Client: The target is a peptidase A2 domain-containing protein from unclassified Candidatus Peregrinibacteria: MIVFPYIEFLGLAEERVFRPMIPVTFKANGKIFKSYALIDSGADYSILPIEIAGKFKLDLASQPQYRILGAGGNSFTIYKSSVEIEHIIKKSGFREIKWKSIVFFAESGSTILLGQNGFLNRFKVILNGKNKEVEIAQ

The starting nanobody, numbered sequentially, is: QVQLVESGGGLVQAGDSLRLSCAASGRTFSIFEMGWFRQAPGKERERVASIEWKPGRTDYADSVKGRFTISRDNAKRTLYLQMNTLKPEDTAVYYCAAETQYGDDYWGQGTQVTVSS

Predicted structure:
């Protein structure tokens, strides 16, 4: 079981706010991108910023696209990935977790989301808000 | 596109402390993680400590836990290693390293740390 601490941010009133974000390496077409991703049980799918599709040299022109409503009431377009994206979660002293999944690329937003389909449906994930820890079973 | 320059190495006695610095320059905005590695004569290079550029999560080799502290100053683009309670076994060339979000690795030239008994 891999354990990651929540990530601290300053809230709107400069109070301490903790979010369940974990480090993930994404890989496709021999290219990689490393970033923290937010675990989001309210997301049906994992969502990456569309700029990352360009880094992976993915052609999204013929892919299904969808309009979705964001938290602020703005709508934006997402594109289904043309290939499965490799996901790698690793921490020193723990066995690496690696899997491939279809993701969606969003035209708006910079936050990477790990959603139900492609992450939460595959692993036992514990969001321990009291201890500020994410636990992921292999 | 990232340049790393170490400083602060030297000769000390067992039990002493040293602080290493690593100044980063160039296209540092893409750095994901930085770390200190060391290589003693006849041994493989080993990771000593690492720190993510954001949010600052750290990790240490077992041999240095409790004695060494890694830290960074993002405004100065500088990585530090505070080495306390030094042992002769800590004698090595110490290297600063950075990994970008895209998997590119950059290394400094190294600084010698020698701990006499």
């Amino acid at each position: 079981m891999i354990v990651f601490p929540y990530i601290e941010f300053l809230g709107l009133a400069e109070e301490r706010v903790f979010r369940p974000m974990i480090p993930v390496t994404f890989k496709a077409n021999g290219k990689i991108f490393k970033s923290y991703a937010l675990i989001d049980s309210g997301a049906d799918y994992s969502i990456l910023p569309i700029e990352i599709a360009g880094k992976f040299k993915l052609d999204l022109a013929s892919q299904p696209q969808y309009r979705i409503l964001g938290a602020g009431g703005n709508s934006f377009t997402i594109y289904k990935s043309s290939v499965e994206i490799e996901h790698i979660i690793k921490k020193s002293g723990f066995r690496e977790i690696k899997w491939k999944s279809i993701v969606f690329f969003a035209e708006s937003g910079s936050t990477i989301l790990l959603g139900q389909n492609g992450f939460l449906n595959r692993f036992k994930v514990i969001l321990n808000g009291k201890n500020k820890e994410v636990e992921i079973a292999q | 596109q990232v340049q790393l320059v170490e400083s602060g190495g030297g000769l000390v006695q067992a039990g002493d402390s040293l602080r290493l610095s690593c100044a980063a320059s160039g296209r540092t905005f893409s750095i994901f993680e930085m770390g200190w590695f060391r290589q003693a004569p006849g041994k493989e290079r080993e990771r000593v400590a690492s720190i993510e550029w954001k949010p600052g999560r750290t990790d240490y080799a077992d041999s240095v836990k409790g004695r060494f502290t890694i830290s960074r100053d993002n405004a100065k683009r500088t990585l530090y290693l505070q080495m306390n309670t030094l042992k002769p076994e800590d004698t090595a060339v110490y290297y600063c390293a950075a990994e970008t979000q895209y998997g590119d690795d950059y290394w400094g030239q190294g600084t010698q740390v020698t701990v006499s008994s």

Consultant: All structures here are predicted, and the binding outcomes are computed from them rather than measured.

Client: What do Pro55→Met in CDR2 and Thr100→Gln in CDR3 do?

Consultant: Computed binding goes down. Pro55 rests against target Ile7 and Tyr36, while Thr100 only grazes target Lys34. The variant has no reliable placement, so contacts cannot explain the decline.

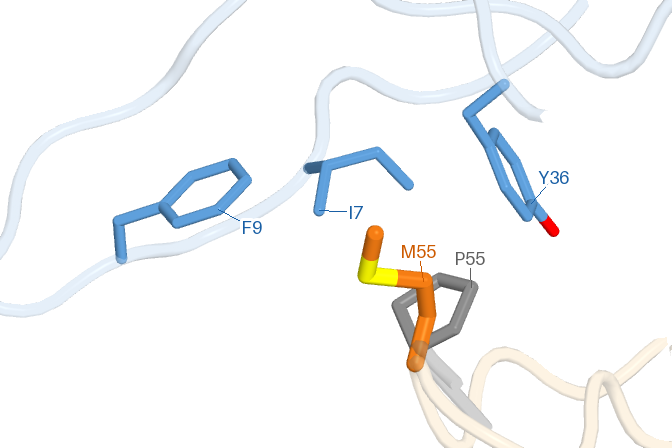
Pro55→Met is shown with the old side chain gray, the new one orange, and target Ile7, Phe9 and Tyr36 blue. Dashes in these pictures mark polar contacts in a single prediction; the text goes by what most predictions agree on, which may be fewer bonds.

Client: And Phe32→Gln, Glu52→Lys and Gly103→Leu, one in each CDR?

Consultant: They are predicted to destabilize the complex greatly. Originally, Phe32 lies across target Lys34, Ser35 and Tyr36, and Glu52 hydrogen-bonds to that tyrosine. Removing the ring or reversing the charge could hurt, but the new contacts are uncertain.

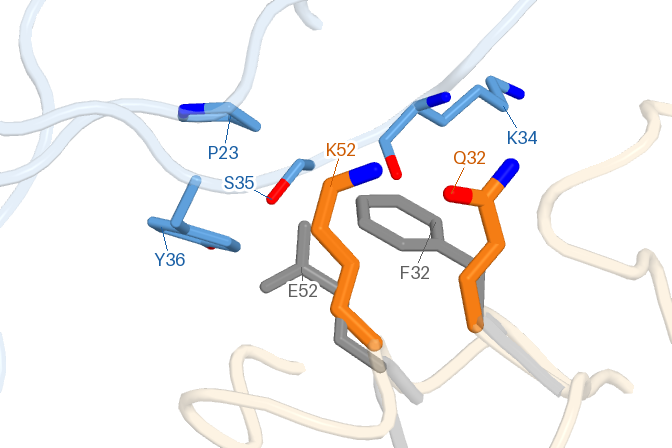
Phe32→Gln and Glu52→Lys are overlaid on the incumbent's pose near target Lys34, Ser35 and Tyr36.

Client: What about Gly103→Asn alone?

Consultant: This variant is predicted to bind more weakly. Gly103 just brushes target Ile32. CDR3 may need glycine's small size or backbone freedom, though no dependable pose confirms that.

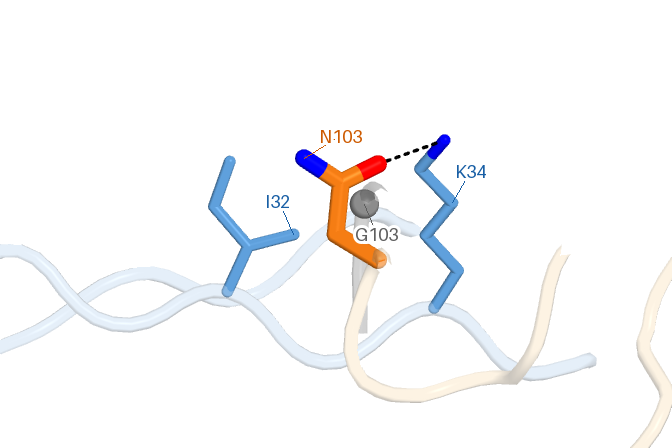
Gly103→Asn appears beside target Ile32 and Lys34.

Client: How do Pro55→Leu, Arg57→Lys and Asp59→Ser fare in CDR2?

Consultant: The modelled interface deteriorates. Leu55 adds contacts with target Phe9 and Met21, but Arg57's hydrogen bond to target Tyr36 and Asp59's to target Ser92 disappear. Those losses may outweigh the added packing.

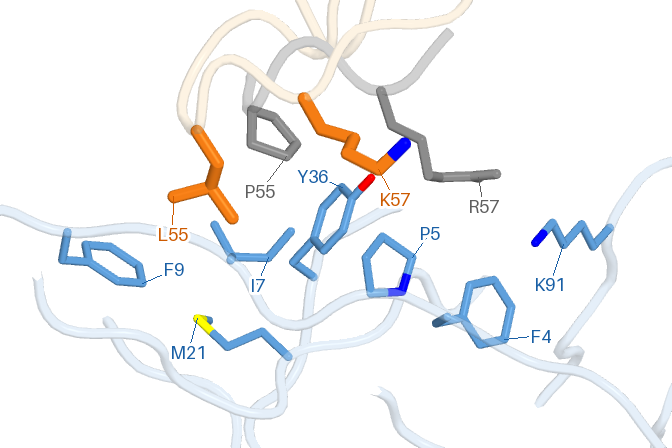
Pro55→Leu and Arg57→Lys are drawn with target Pro5, Ile7, Phe9, Met21 and Tyr36.

Client: And Glu99→Gln with Gly103→Arg in CDR3?

Consultant: The pair is predicted to be severely damaging. Neutral glutamine cannot keep Glu99's salt bridge to target Lys34, and arginine adds bulk and positive charge nearby. Either could matter, and the variant's position is unresolved.

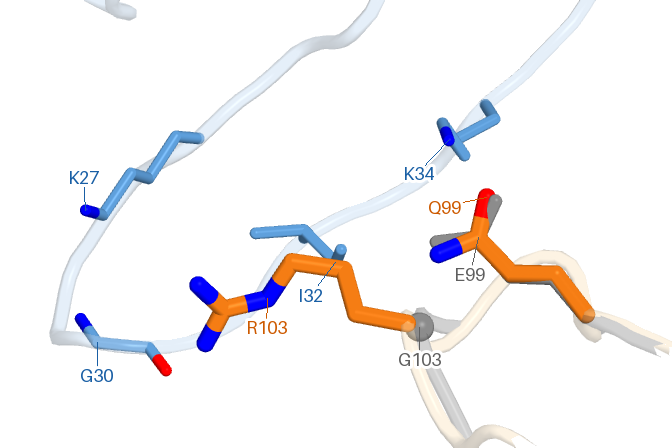
Glu99→Gln and Gly103→Arg are superimposed on the incumbent's pose near target Ile32 and Lys34.

Client: What happens with Lys54→Phe in CDR2?

Consultant: Computed binding goes up sharply, making this the incumbent. Lysine hardly reaches target Tyr36, whereas phenylalanine nestles against target Ile7, Phe9 and Tyr36. Covering these largely nonpolar strand residues with a ring probably more than repays the loss of Asp59's hydrogen bond.

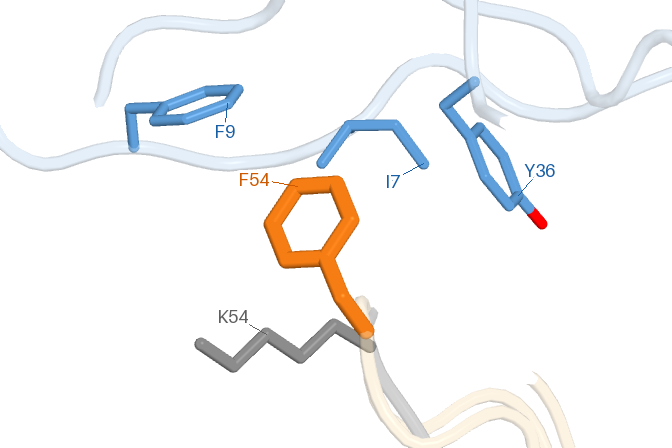
Lys54→Phe is shown with target Ile7, Phe9 and Tyr36.

Client: And Gln101→Ile in CDR3?

Consultant: It is predicted to destabilize the complex. Isoleucine keeps the packing against target Phe33 and the backbone-to-backbone hydrogen bond with target Lys34. It lacks glutamine's side-chain bond to that same backbone, which is the likely cost.

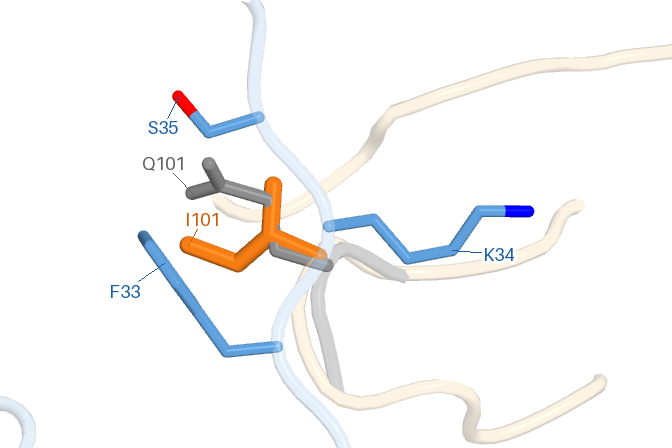
Gln101→Ile appears alongside target Phe33, Lys34 and Ser35.

Client: What about Phe29→Asp, Arg57→Trp and Tyr102→Phe, across the three CDRs?

Consultant: The modelled interface improves, and all three join the incumbent. Arg57 touches target Pro5 and hydrogen-bonds to target Tyr36; tryptophan gives up that bond but spreads over target Phe4, Pro5, Ile7 and Pro23. Position 29 makes no lasting contact either way, Phe102 still meets target Phe33 and Lys55, and Glu52 stops packing against target Tyr36. Tryptophan's broad nonpolar coverage plausibly drives the gain, though no variant isolates it.

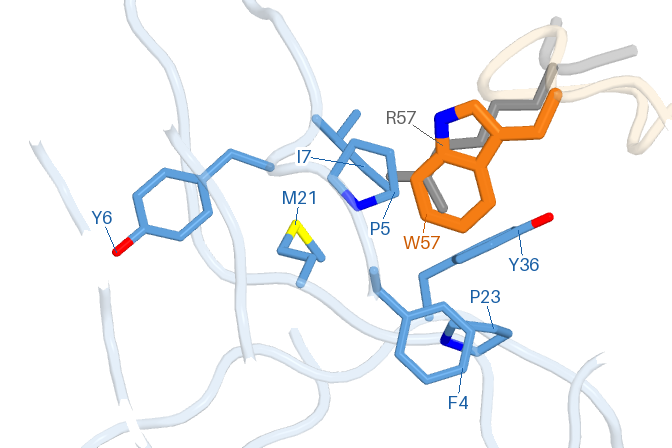
Arg57→Trp is drawn with target Phe4, Pro5, Ile7, Pro23 and Tyr36.

Client: How about Pro55→Val, Gln101→Ile and Phe102→Tyr?

Consultant: Computed binding drops steeply. The incumbent's residues engage target Ile7, Tyr36, Phe33, Lys34 and Lys55, but their replacements cannot be placed reliably. Gln101→Ile, already unfavorable alone, may contribute.

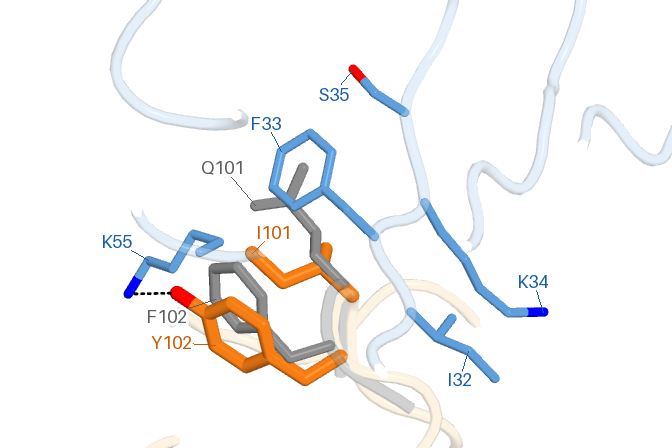
Gln101→Ile and Phe102→Tyr appear near target Phe33, Lys34 and Lys55.

Client: And Glu52→Leu with Pro55→Val in CDR2?

Consultant: This variant is predicted to bind more tightly and becomes the incumbent. Position 52 trades its hydrogen bond to target Tyr36 for packing against target Pro23. Val55 keeps proline's contacts with target Ile7 and Tyr36, although Phe54 loses touch with that isoleucine. An uncharged leucine may suit this greasy patch better, but the two mutations' effects cannot be separated.

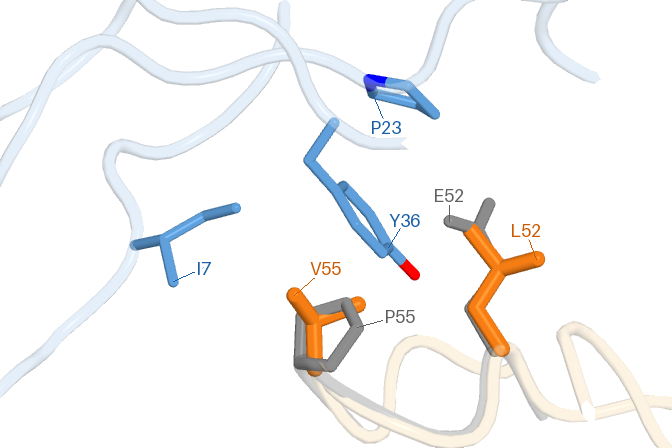
Glu52→Leu and Pro55→Val are shown with target Ile7, Pro23 and Tyr36.

Client: What does Gln101→Leu do?

Consultant: It is predicted to be damaging. The backbone pairing with target Lys34 survives, but the side-chain hydrogen bond goes, as does packing against target Phe33 and Lys34. Like isoleucine, leucine has no amide, suggesting that this position needs a hydrogen-bonding side chain.

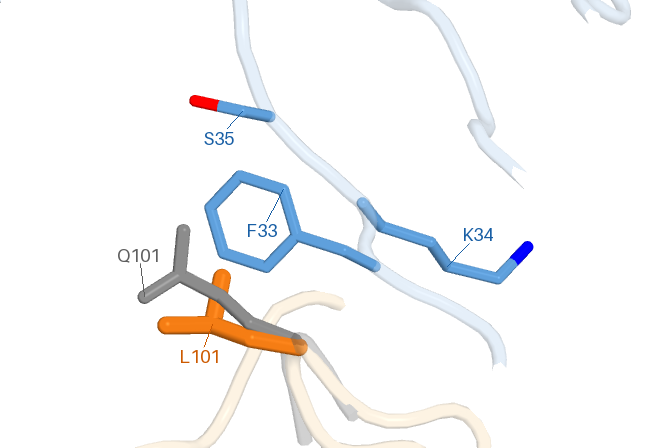
Gln101→Leu is drawn beside target Phe33, Lys34 and Ser35.

Client: And Leu52→Ile with Phe102→Met?

Consultant: The modelled interface deteriorates markedly. Ile52 touches target Tyr36 instead of Pro23, while Met102 retains target Phe33 and Lys55 as partners. Altered branching or the loss of a flat, rigid ring may spoil the fit, but the contacts hardly explain so large a decline.

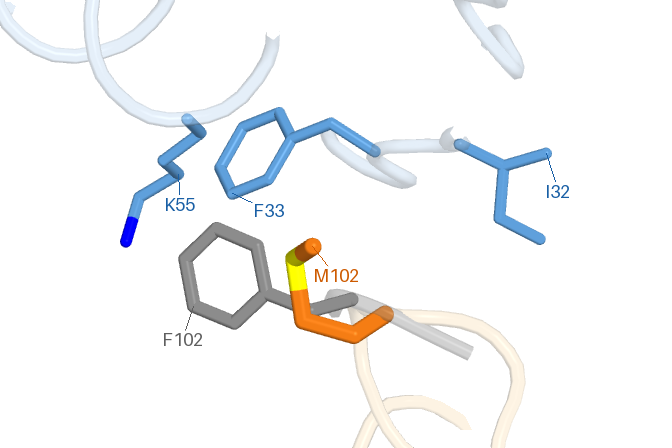
Phe102→Met appears with target Ile32, Phe33 and Lys55.

Client: What about Phe54→Trp, Val55→Tyr and Trp57→Met?

Consultant: The variant is predicted to bind far more weakly. Tyr55 packs more widely than valine and hydrogen-bonds to the target backbone at Pro5 and Met21. However, position 54 loses target Phe9, and Met57 reaches only target Phe4 and Lys91, leaving Pro5, Ile7 and Pro23. Extra contacts at one position apparently cannot offset its neighbors' losses.

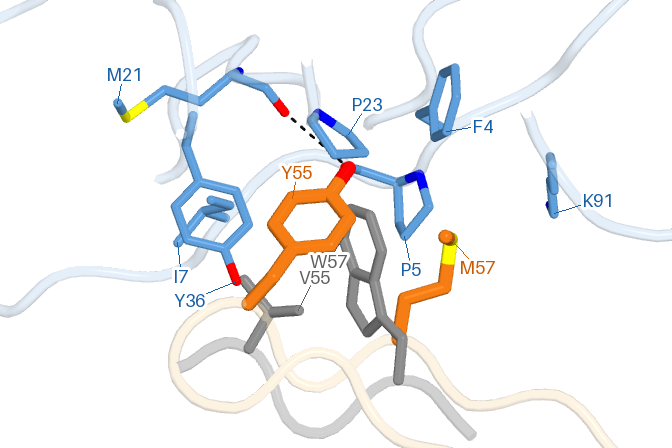
Val55→Tyr and Trp57→Met are shown with target Phe4, Pro5, Ile7, Met21, Pro23 and Lys91.

Client: And Val55→Met, Trp57→Ile and Gln101→Trp?

Consultant: They are predicted to destabilize the complex severely. No trustworthy arrangement emerges, so I can only suspect the loss of Trp57's broad packing and of Gln101's side-chain bond to target Lys34.

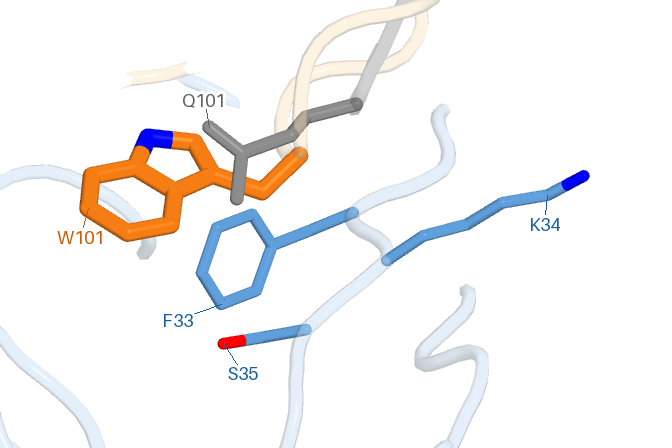
Gln101→Trp appears beside target Phe33, Lys34 and Ser35.

Client: How do Trp57→Leu, Asp59→Ser and Gln101→Leu fare?

Consultant: Computed binding falls a long way. In the incumbent, Asp59 again hydrogen-bonds to target Ser92. These mutations remove its carboxylate, Trp57's rings and Gln101's amide. Any could matter, since the resulting geometry is uncertain.

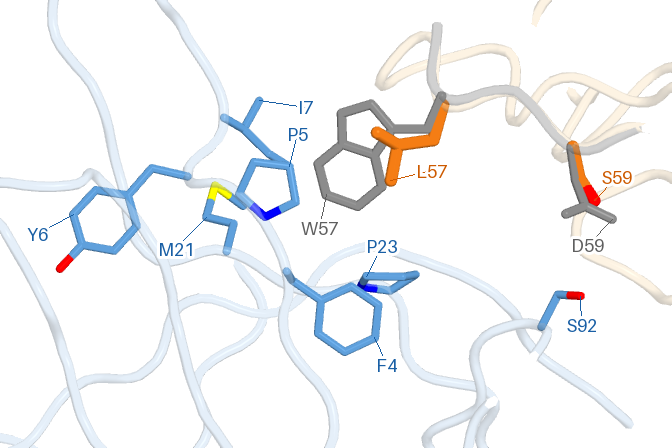
Trp57→Leu and Asp59→Ser are overlaid on the incumbent's pose near target Phe4, Pro5, Ile7, Pro23 and Ser92.

Client: And Phe32→Tyr, Leu52→Pro and Phe102→Leu?

Consultant: The combination is predicted to be highly damaging. Tyr32 and Leu102 keep their predecessors' partners, but Pro52 leaves target Pro23 and only skims target Tyr36. Although Trp57 gains contact with that tyrosine, Phe54 loses target Phe9 and Asp59 loses its hydrogen bond. Proline may distort CDR2, though the other mutations could contribute.

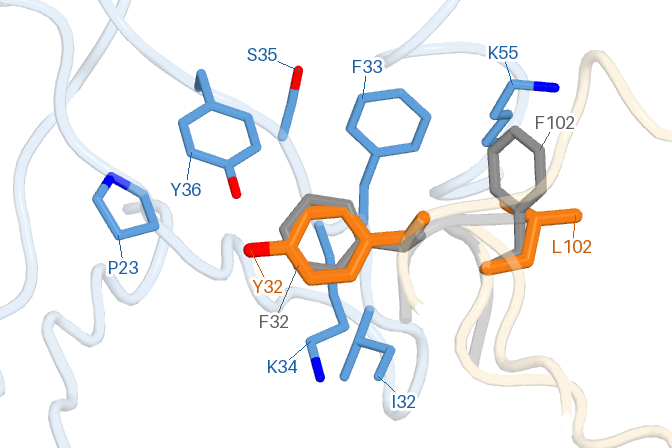
Phe32→Tyr and Phe102→Leu are drawn with target Phe33, Lys34, Ser35, Tyr36 and Lys55.

Client: Which design comes out best?

Consultant: The one carrying Phe29→Asp, Glu52→Leu, Lys54→Phe, Pro55→Val, Arg57→Trp and Tyr102→Phe. Its interface is confidently modelled, and it is predicted to bind far more tightly than the starting nanobody: QVQLVESGGGLVQAGDSLRLSCAASGRTDSIFEMGWFRQAPGKERERVASILWFVGWTDYADSVKGRFTISRDNAKRTLYLQMNTLKPEDTAVYYCAAETQFGDDYWGQGTQVTVSS

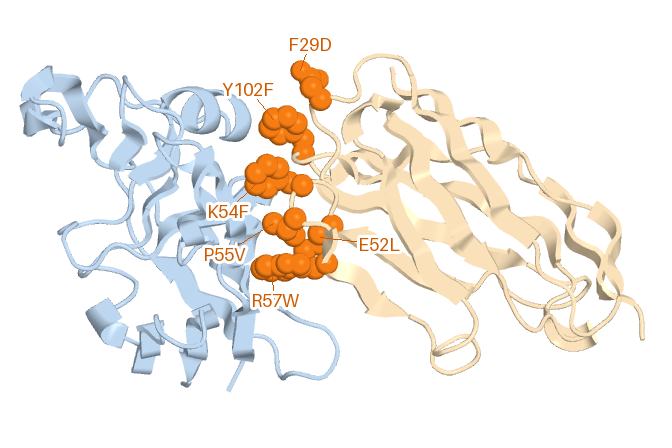
The final complex shows the target in pale blue and the binder in pale orange, with side chains that differ from the start as orange spheres.

Client: What does this target want from a binder?

Consultant: The predictions favor a hydrophobic CDR2 over target Phe4, Pro5, Ile7, Phe9, Pro23 and Tyr36. Binder Phe54 has the clearest support. A broad tryptophan at 57 and aliphatic leucine and valine at 52 and 55 are favored as parts of combinations.

Along the target strand from Phe33 to Tyr36, they favor phenylalanines at binder positions 32 and 102, plus two polar anchors on target Lys34: Glu99 for its charge and Gln101 for its backbone. Asp59's bond to target Ser92 seems less essential.

They disfavor hydrophobic replacements for Gln101. On evidence from combined mutations, also avoid smaller residues in place of Trp57, isoleucine or proline at 52, and nonaromatic residues at 102. Keep Gly103, since every variant that enlarges it lowers computed binding.